Client: What is the target? Its sequence is: MRIVVMLRPTNRRGTKTEYTAYRKRLVTLGYSLVQPEVCIRAVPSRKTAARCLRDLEEHVPTTGSICAFCMTERQFAGVRYLVGGRDYQEERVGVRTMVEL

My starting design, a 78-residue minibinder, is: SEPGRAPLRPGELAYVFAVLMAAFERFAAIPRPTPRDVRDIMRRVRRKLAEGIPPERAQSAEDIAEGFEDHLFELAAS

Here is the predicted structure of the unmutated complex.
Amino acid sequence: MRIVVMLRPTNRRGTKTEYTAYRKRLVTLGYSLVQPEVCIRAVPSRKTAARCLRDLEEHVPTTGSICAFCMTERQFAGVRYLVGGRDYQEERVGVRTMVEL
Amino acid sequence: SEPGRAPLRPGELAYVFAVLMAAFERFAAIPRPTPRDVRDIMRRVRRKLAEGIPPERAQSAEDIAEGFEDHLFELAAS
């Protein structure tokens, strides 16, 4: 099960600071920044997903838009991407071709 | 390998989520959205996805759209 959080800040003063803080909180909660306006988290069950979605309502930015929804692993299969050009396993000798979230 | 389910390219993934966010903003502007409103919005979404996602990856985009659509239906039912 994957939770997708989409973020659309406005151009109003102070909005970027609020969204930066909110993204940092999402990362602390276990979300990955797939793209600047998209955060994704793997969760073990639909029950866990429902709890996590409720937790997202805390400290929500005052402006802009935020949307969160769930995807199955089958629906997520097309979202695969390579993690940048850097291998997080830099201490190992090897070749990195593809990293799944 | 299923037809149309090649992995989305990064730019295509960004496009899919941009379309879905625009769809959500349209949905959120409706005071009392109905299942018919969801169907109308998702018809527009699918038209936009067809413009920007090639056939070999179209089903990968559709899989994401289906998860989003289910969410909108849940919101309209509450």

Consultant: It is the CRISPR-associated endonuclease Cas2 from Coriobacteriales, or possibly one domain of it. The site centres on hydrophobic strand residues, including Val4, Met6, Val38, Cys67 and Phe69, with Arg8, Arg74 and Gln75 around them. Your binder covers it mainly with its first and third helices. Every structure and outcome here is a model's prediction, not an experimental measurement.

Client: With the starting design as the reference, what does E2R+I64L do?

Consultant: It is predicted to bind far more weakly. The binder's Glu2 forms a salt bridge with the target's Arg74, and its Ile64 rests against Met71 and Val79. The mutant has no reliable placement. Charge repulsion or leucine's different branching could be responsible.

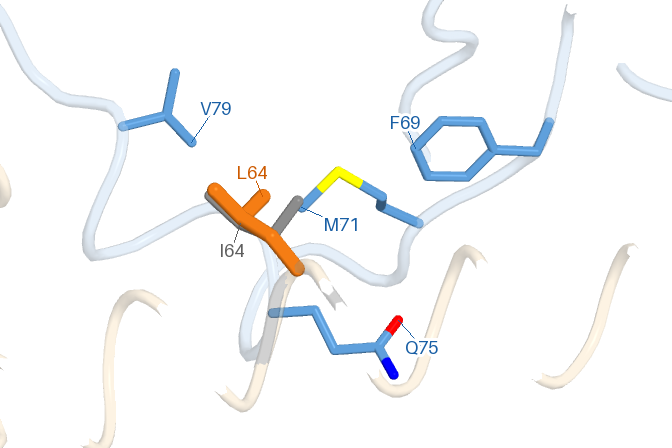
I64L near the target's Met71 and Val79, with the old side chain gray, the new one orange and target residues blue. Dashes in these pictures mark polar contacts in a single prediction; the text goes by what most predictions agree on, which may be fewer bonds.

Client: And D63H?

Consultant: It comes out far behind in the prediction. Asp63, in the binder's third helix, lies against the target's Gln75, whereas the histidine mutant cannot be positioned with confidence. Losing a negative charge near Arg74 may matter.

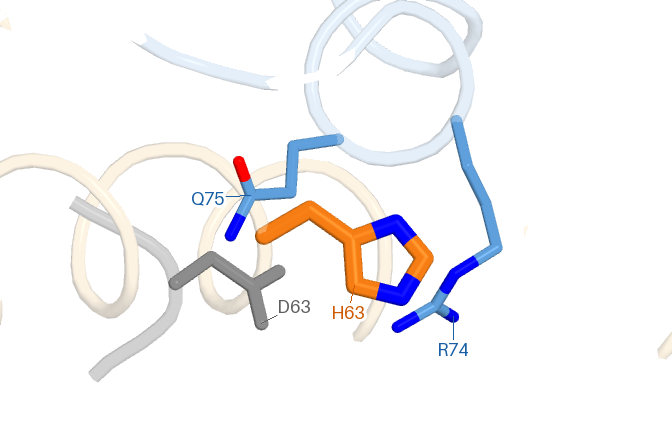
D63H beside the target's Arg74 and Gln75.

Client: What about M21W?

Consultant: That is expected to reduce affinity sharply. Met21, in the binder's first helix, fits against the target's Met6, Arg8 and Ser65. No dependable pose emerges with tryptophan, whose rigid rings may not fit where a flexible chain does.

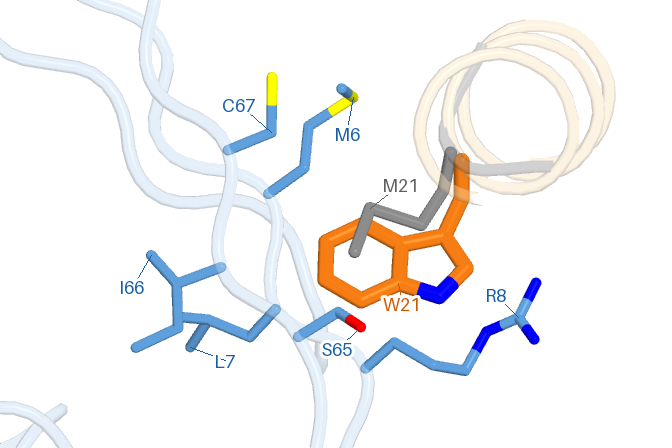
M21W overlaid on the reference pose, near the target's Met6, Arg8 and Ser65.

Client: How does E2F fare?

Consultant: It is much less likely to bind, by the model. The salt bridge to Arg74 goes, and Phe2 finds no lasting partner. The binder's Met21 and Ser60 pick up the target's Leu7 and Gly78, respectively, which apparently does not compensate.

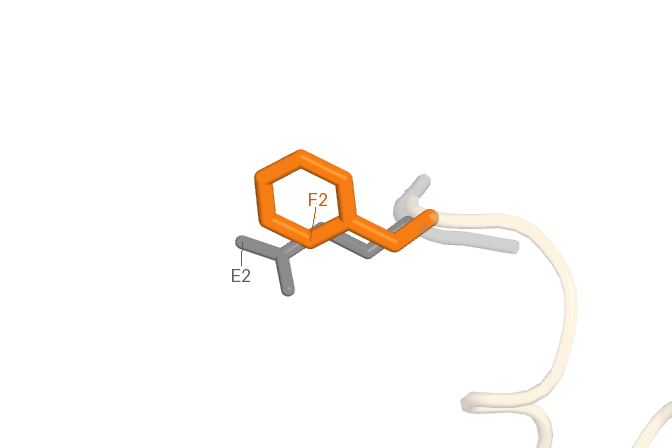
E2F, with no target residue close enough to draw.

Client: And M21Y?

Consultant: Expect a far weaker binder. Methionine's fit against Met6, Arg8 and Ser65 gives way to an uncertain pose. Together with tryptophan, this suggests the spot has little room for a large aromatic ring.

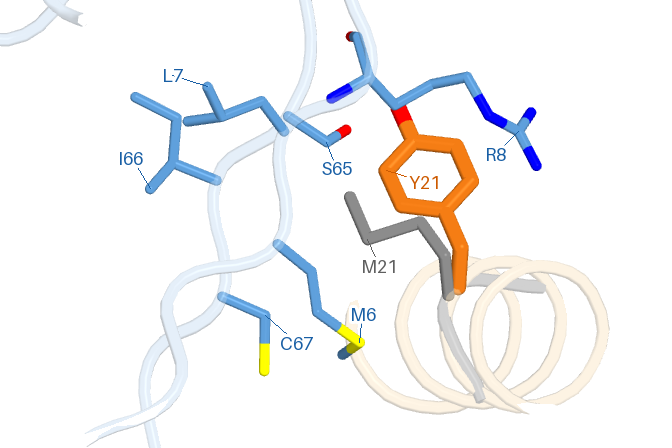
M21Y overlaid on the reference pose, near the target's Met6, Arg8 and Ser65.

Client: What happens with F17M+L20P?

Consultant: The pair falls far behind in the prediction. The binder's Phe17 covers the target's Val4, Met6 and Val38, while Leu20 also meets Met6. The model cannot settle on a complex for the mutant. Proline probably disrupts the first helix, though losing the ring could also contribute.

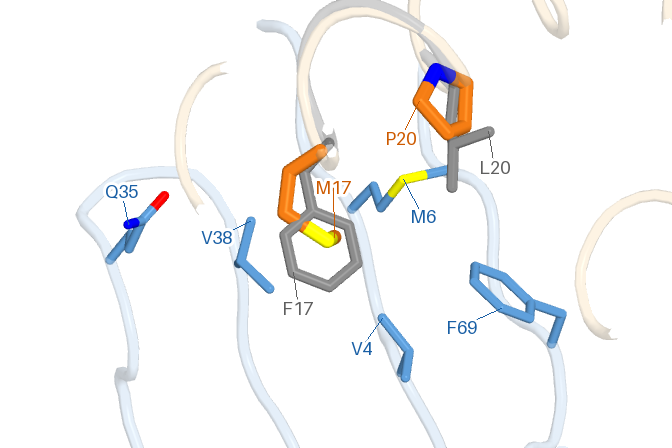
F17M+L20P overlaid on the reference pose, near the target's Val4, Met6 and Val38.

Client: What does F68W do?

Consultant: It is predicted to bind much more weakly. From the third helix, the binder's Phe68 presses on the target's Met6 and Phe69. Tryptophan leaves the pose unresolved, perhaps because its extra bulk crowds this patch.

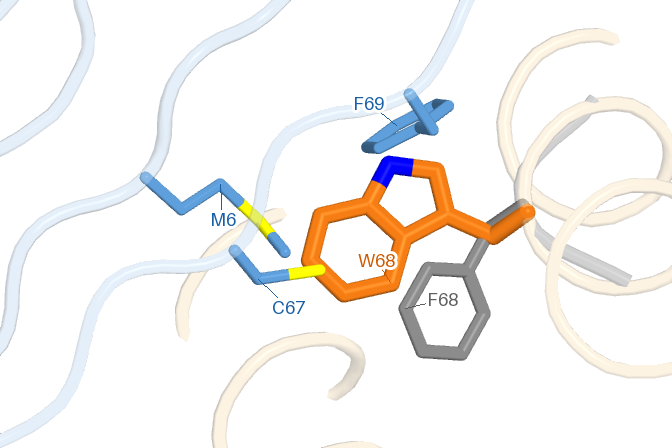
F68W overlaid on the reference pose, near the target's Met6 and Phe69.

Client: And P7N+L20I?

Consultant: A large drop in affinity is expected. The binder's loop residue Pro7 only grazes the target's Gly78, and Leu20 sits on Met6. The mutant has no trustworthy pose. Asparagine may loosen the loop, or isoleucine may suit the helix less well; the effects cannot be separated.

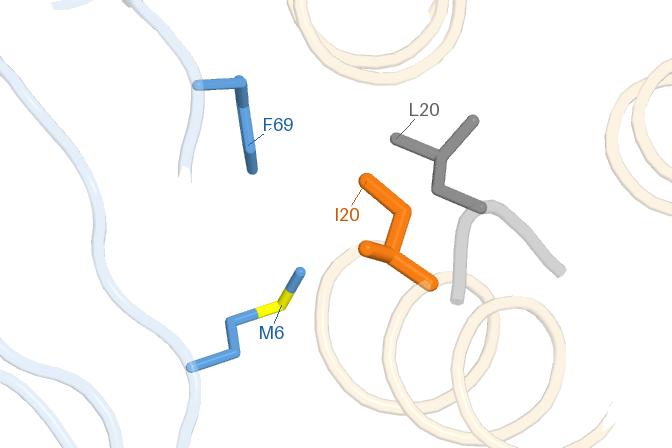
L20I near the target's Met6 and Phe69.

Client: How about H71I?

Consultant: By the model, binding becomes far less likely. The binder's His71 hydrogen-bonds to the backbone of the target's Ala68 and leans on Phe69. An isoleucine side chain cannot make that bond, which may be why no clear pose appears.

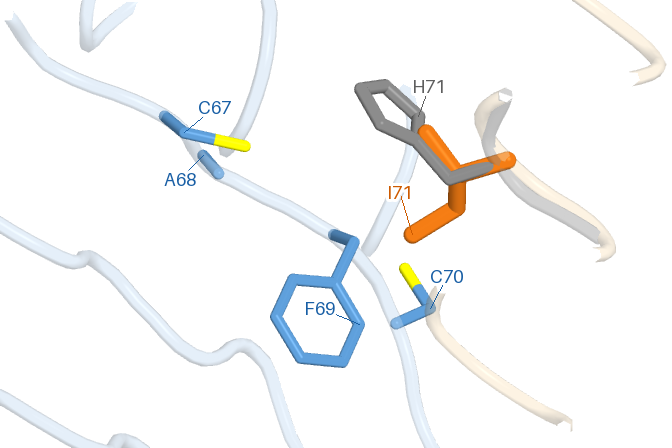
H71I overlaid on the reference pose, near the target's Ala68 and Phe69.

Client: What about D63T?

Consultant: This is expected to be a much weaker binder. Aspartate lies against Gln75, while the threonine mutant has no convincing placement. Like histidine, threonine removes the negative charge, a possible common cause.

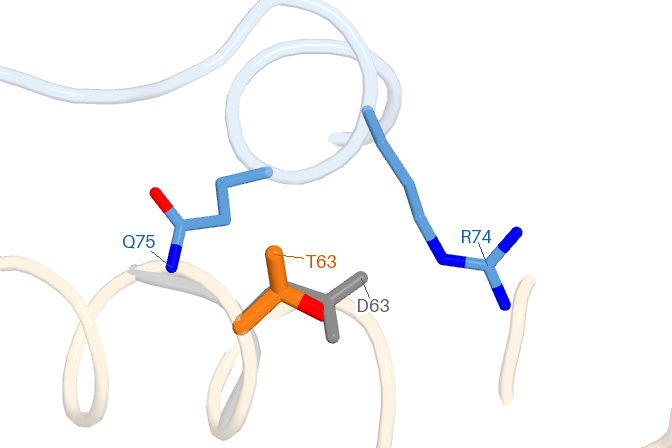
D63T overlaid on the reference pose, beside the target's Arg74 and Gln75.

Client: And F24L?

Consultant: It lands well behind the reference in the prediction. Phe24, in the binder's first helix, covers the target's Cys67; with leucine the pose is uncertain. Hydrophobicity alone seems insufficient, so the ring's size or flat shape may count.

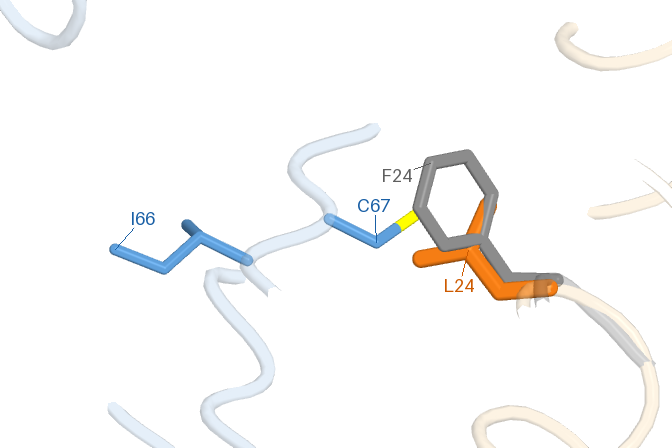
F24L overlaid on the reference pose, near the target's Ile66 and Cys67.

Client: What does A18R do?

Consultant: It is expected to enhance affinity. Ala18, in the binder's first helix, just brushes the target's Arg8. Arg18 forms a salt bridge with Glu37, lies along Thr97 and hydrogen-bonds to its backbone. Its length and charge apparently reach partners that alanine cannot. The binder's Pro7, Pro10 and Tyr15 also gain contacts with the target's Arg80, Glu91 and Arg96, respectively. This mutant becomes the reference.

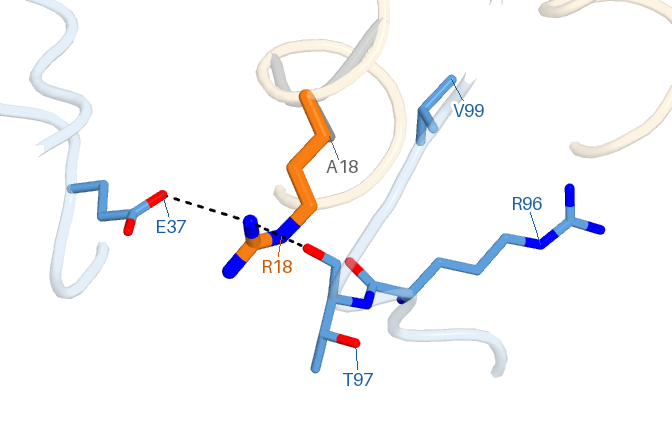
A18R near the target's Glu37, Arg96 and Thr97.

Client: On that reference, what about E2R+F24D?

Consultant: Predicted binding is far weaker, and the pose is unreliable. Arginine replaces the acidic partner of the target's Arg74, and aspartate puts a charge where a ring covers Cys67. Either could be costly.

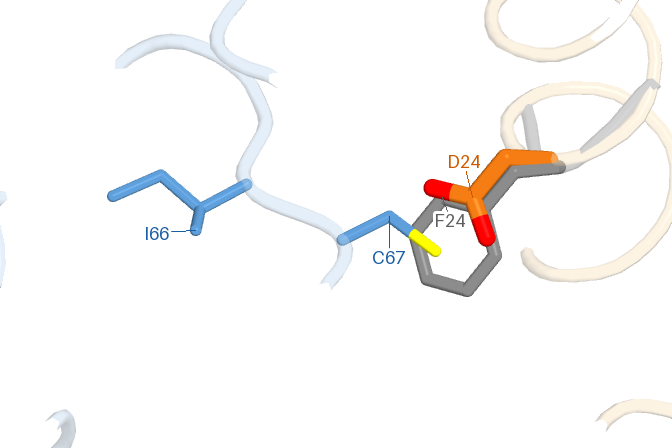
F24D overlaid on the reference pose, near the target's Ile66 and Cys67.

Client: And P10S+F24R?

Consultant: That mutant is far less likely to bind, by the model. The binder's Pro10 makes a backbone hydrogen bond to the target's Gln35 and touches Tyr88 and Glu91, while Phe24 covers Cys67. No firm pose remains. Losing the ring fits the other results at position 24, but serine may share the blame.

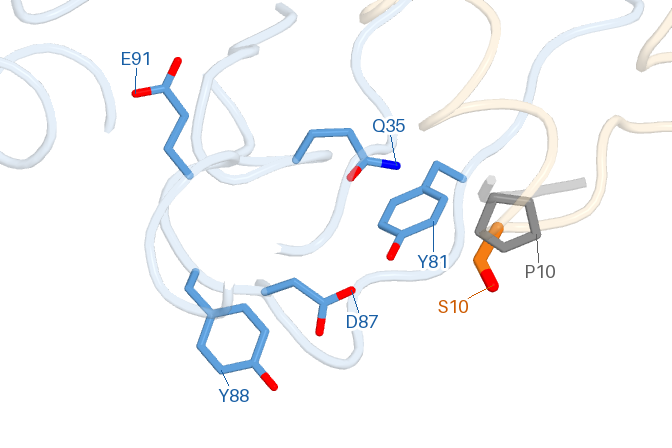
P10S near the target's Gln35, Tyr88 and Glu91.

Client: How does R18H+R44L fare?

Consultant: It is expected to reduce affinity. His18 touches the target's Val99 but gives up arginine's links to Glu37 and Thr97. Position 44, in the binder's second helix, only skims the target's Leu101 with either residue. The binder's Tyr15 and Arg26 also lose hold of Arg96 and Leu101, respectively. The contacts point toward position 18, without isolating it.

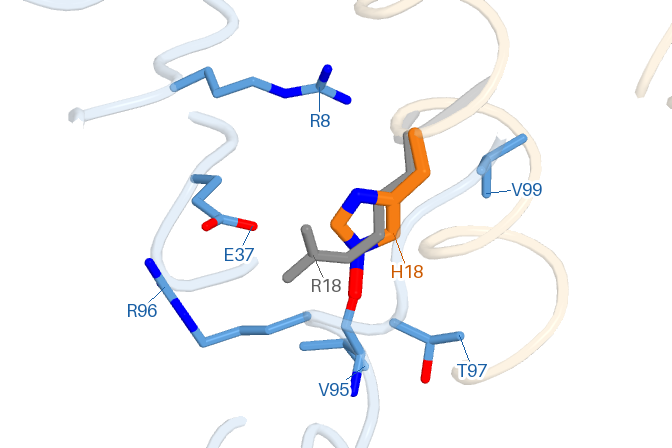
R18H near the target's Glu37, Thr97 and Val99.

Client: What about D63E+E66R?

Consultant: It comes out behind in the prediction. Glu63 still lies against the target's Gln75, and position 66 remains only marginally in touch with it. The binder's Ala14 gains the target's Val95, but Arg18 loses its hydrogen bond to Thr97. Keeping an acid at 63 may limit the damage, though the local contacts do not explain the decline.

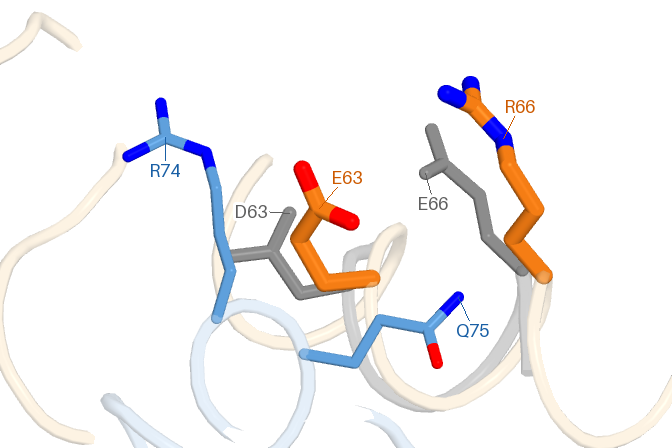
D63E+E66R beside the target's Arg74 and Gln75.

Client: And P7F+A28R?

Consultant: The pair is predicted to bind more tightly. The binder's Pro7 touches only the target's Arg80, whereas Phe7 spreads across Gly78, Val79 and Arg80. Ala28 has no consistent contact, but Arg28 hydrogen-bonds to the target's Ser65. These additions plausibly outweigh the loss of the salt bridge between the binder's Glu25 and the target's Arg8, though neither substitution can be credited alone. Both are carried forward.

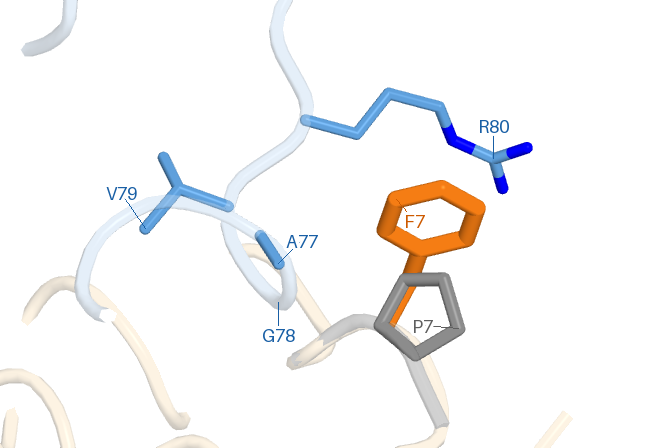
P7F near the target's Gly78, Val79 and Arg80.

Client: Which design is best overall?

Consultant: The one carrying P7F+A18R+A28R. It has a confidently modelled interface and is expected to be a far stronger binder than the starting design. Its sequence is: SEPGRAFLRPGELAYVFRVLMAAFERFRAIPRPTPRDVRDIMRRVRRKLAEGIPPERAQSAEDIAEGFEDHLFELAAS

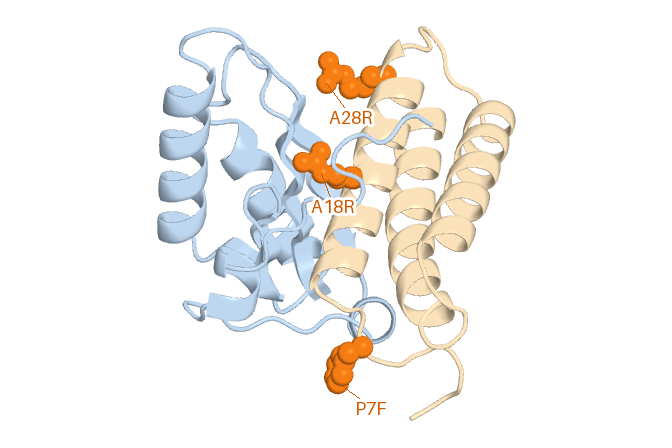
The final complex, with the target pale blue, the binder pale orange and side chains that differ from the start as orange spheres.

Client: So what does this target want from a binder?

Consultant: The predictions favor keeping a closely fitted hydrophobic core. That means the binder's flexible Met21 against Met6, Arg8 and Ser65, and phenylalanines at 24 over Cys67 and at 68 over Met6 and Phe69. Phe17, Leu20 and Ile64 complete the core, although they are only varied alongside other substitutions. Beside it, His71 supplies a hydrogen bond to the target's backbone, and aspartate is preferred at 63. Glu2 also seems worth keeping, though its salt bridge is absent from the final model, leaving the reason unclear.

The predicted gains come at the edges, where longer side chains replace small ones. Arginine at 18 reaches the target's Glu37 and Thr97. As a pair, phenylalanine at 7 covers Gly78 to Arg80 and arginine at 28 reaches Ser65.

The predictions argue against large aromatics at 21, tryptophan at 68, smaller or charged residues at 24, and probably proline in the middle of the first helix. They also disfavor removing the acids at 2 and 63 or the hydrogen-bonding side chain at 71.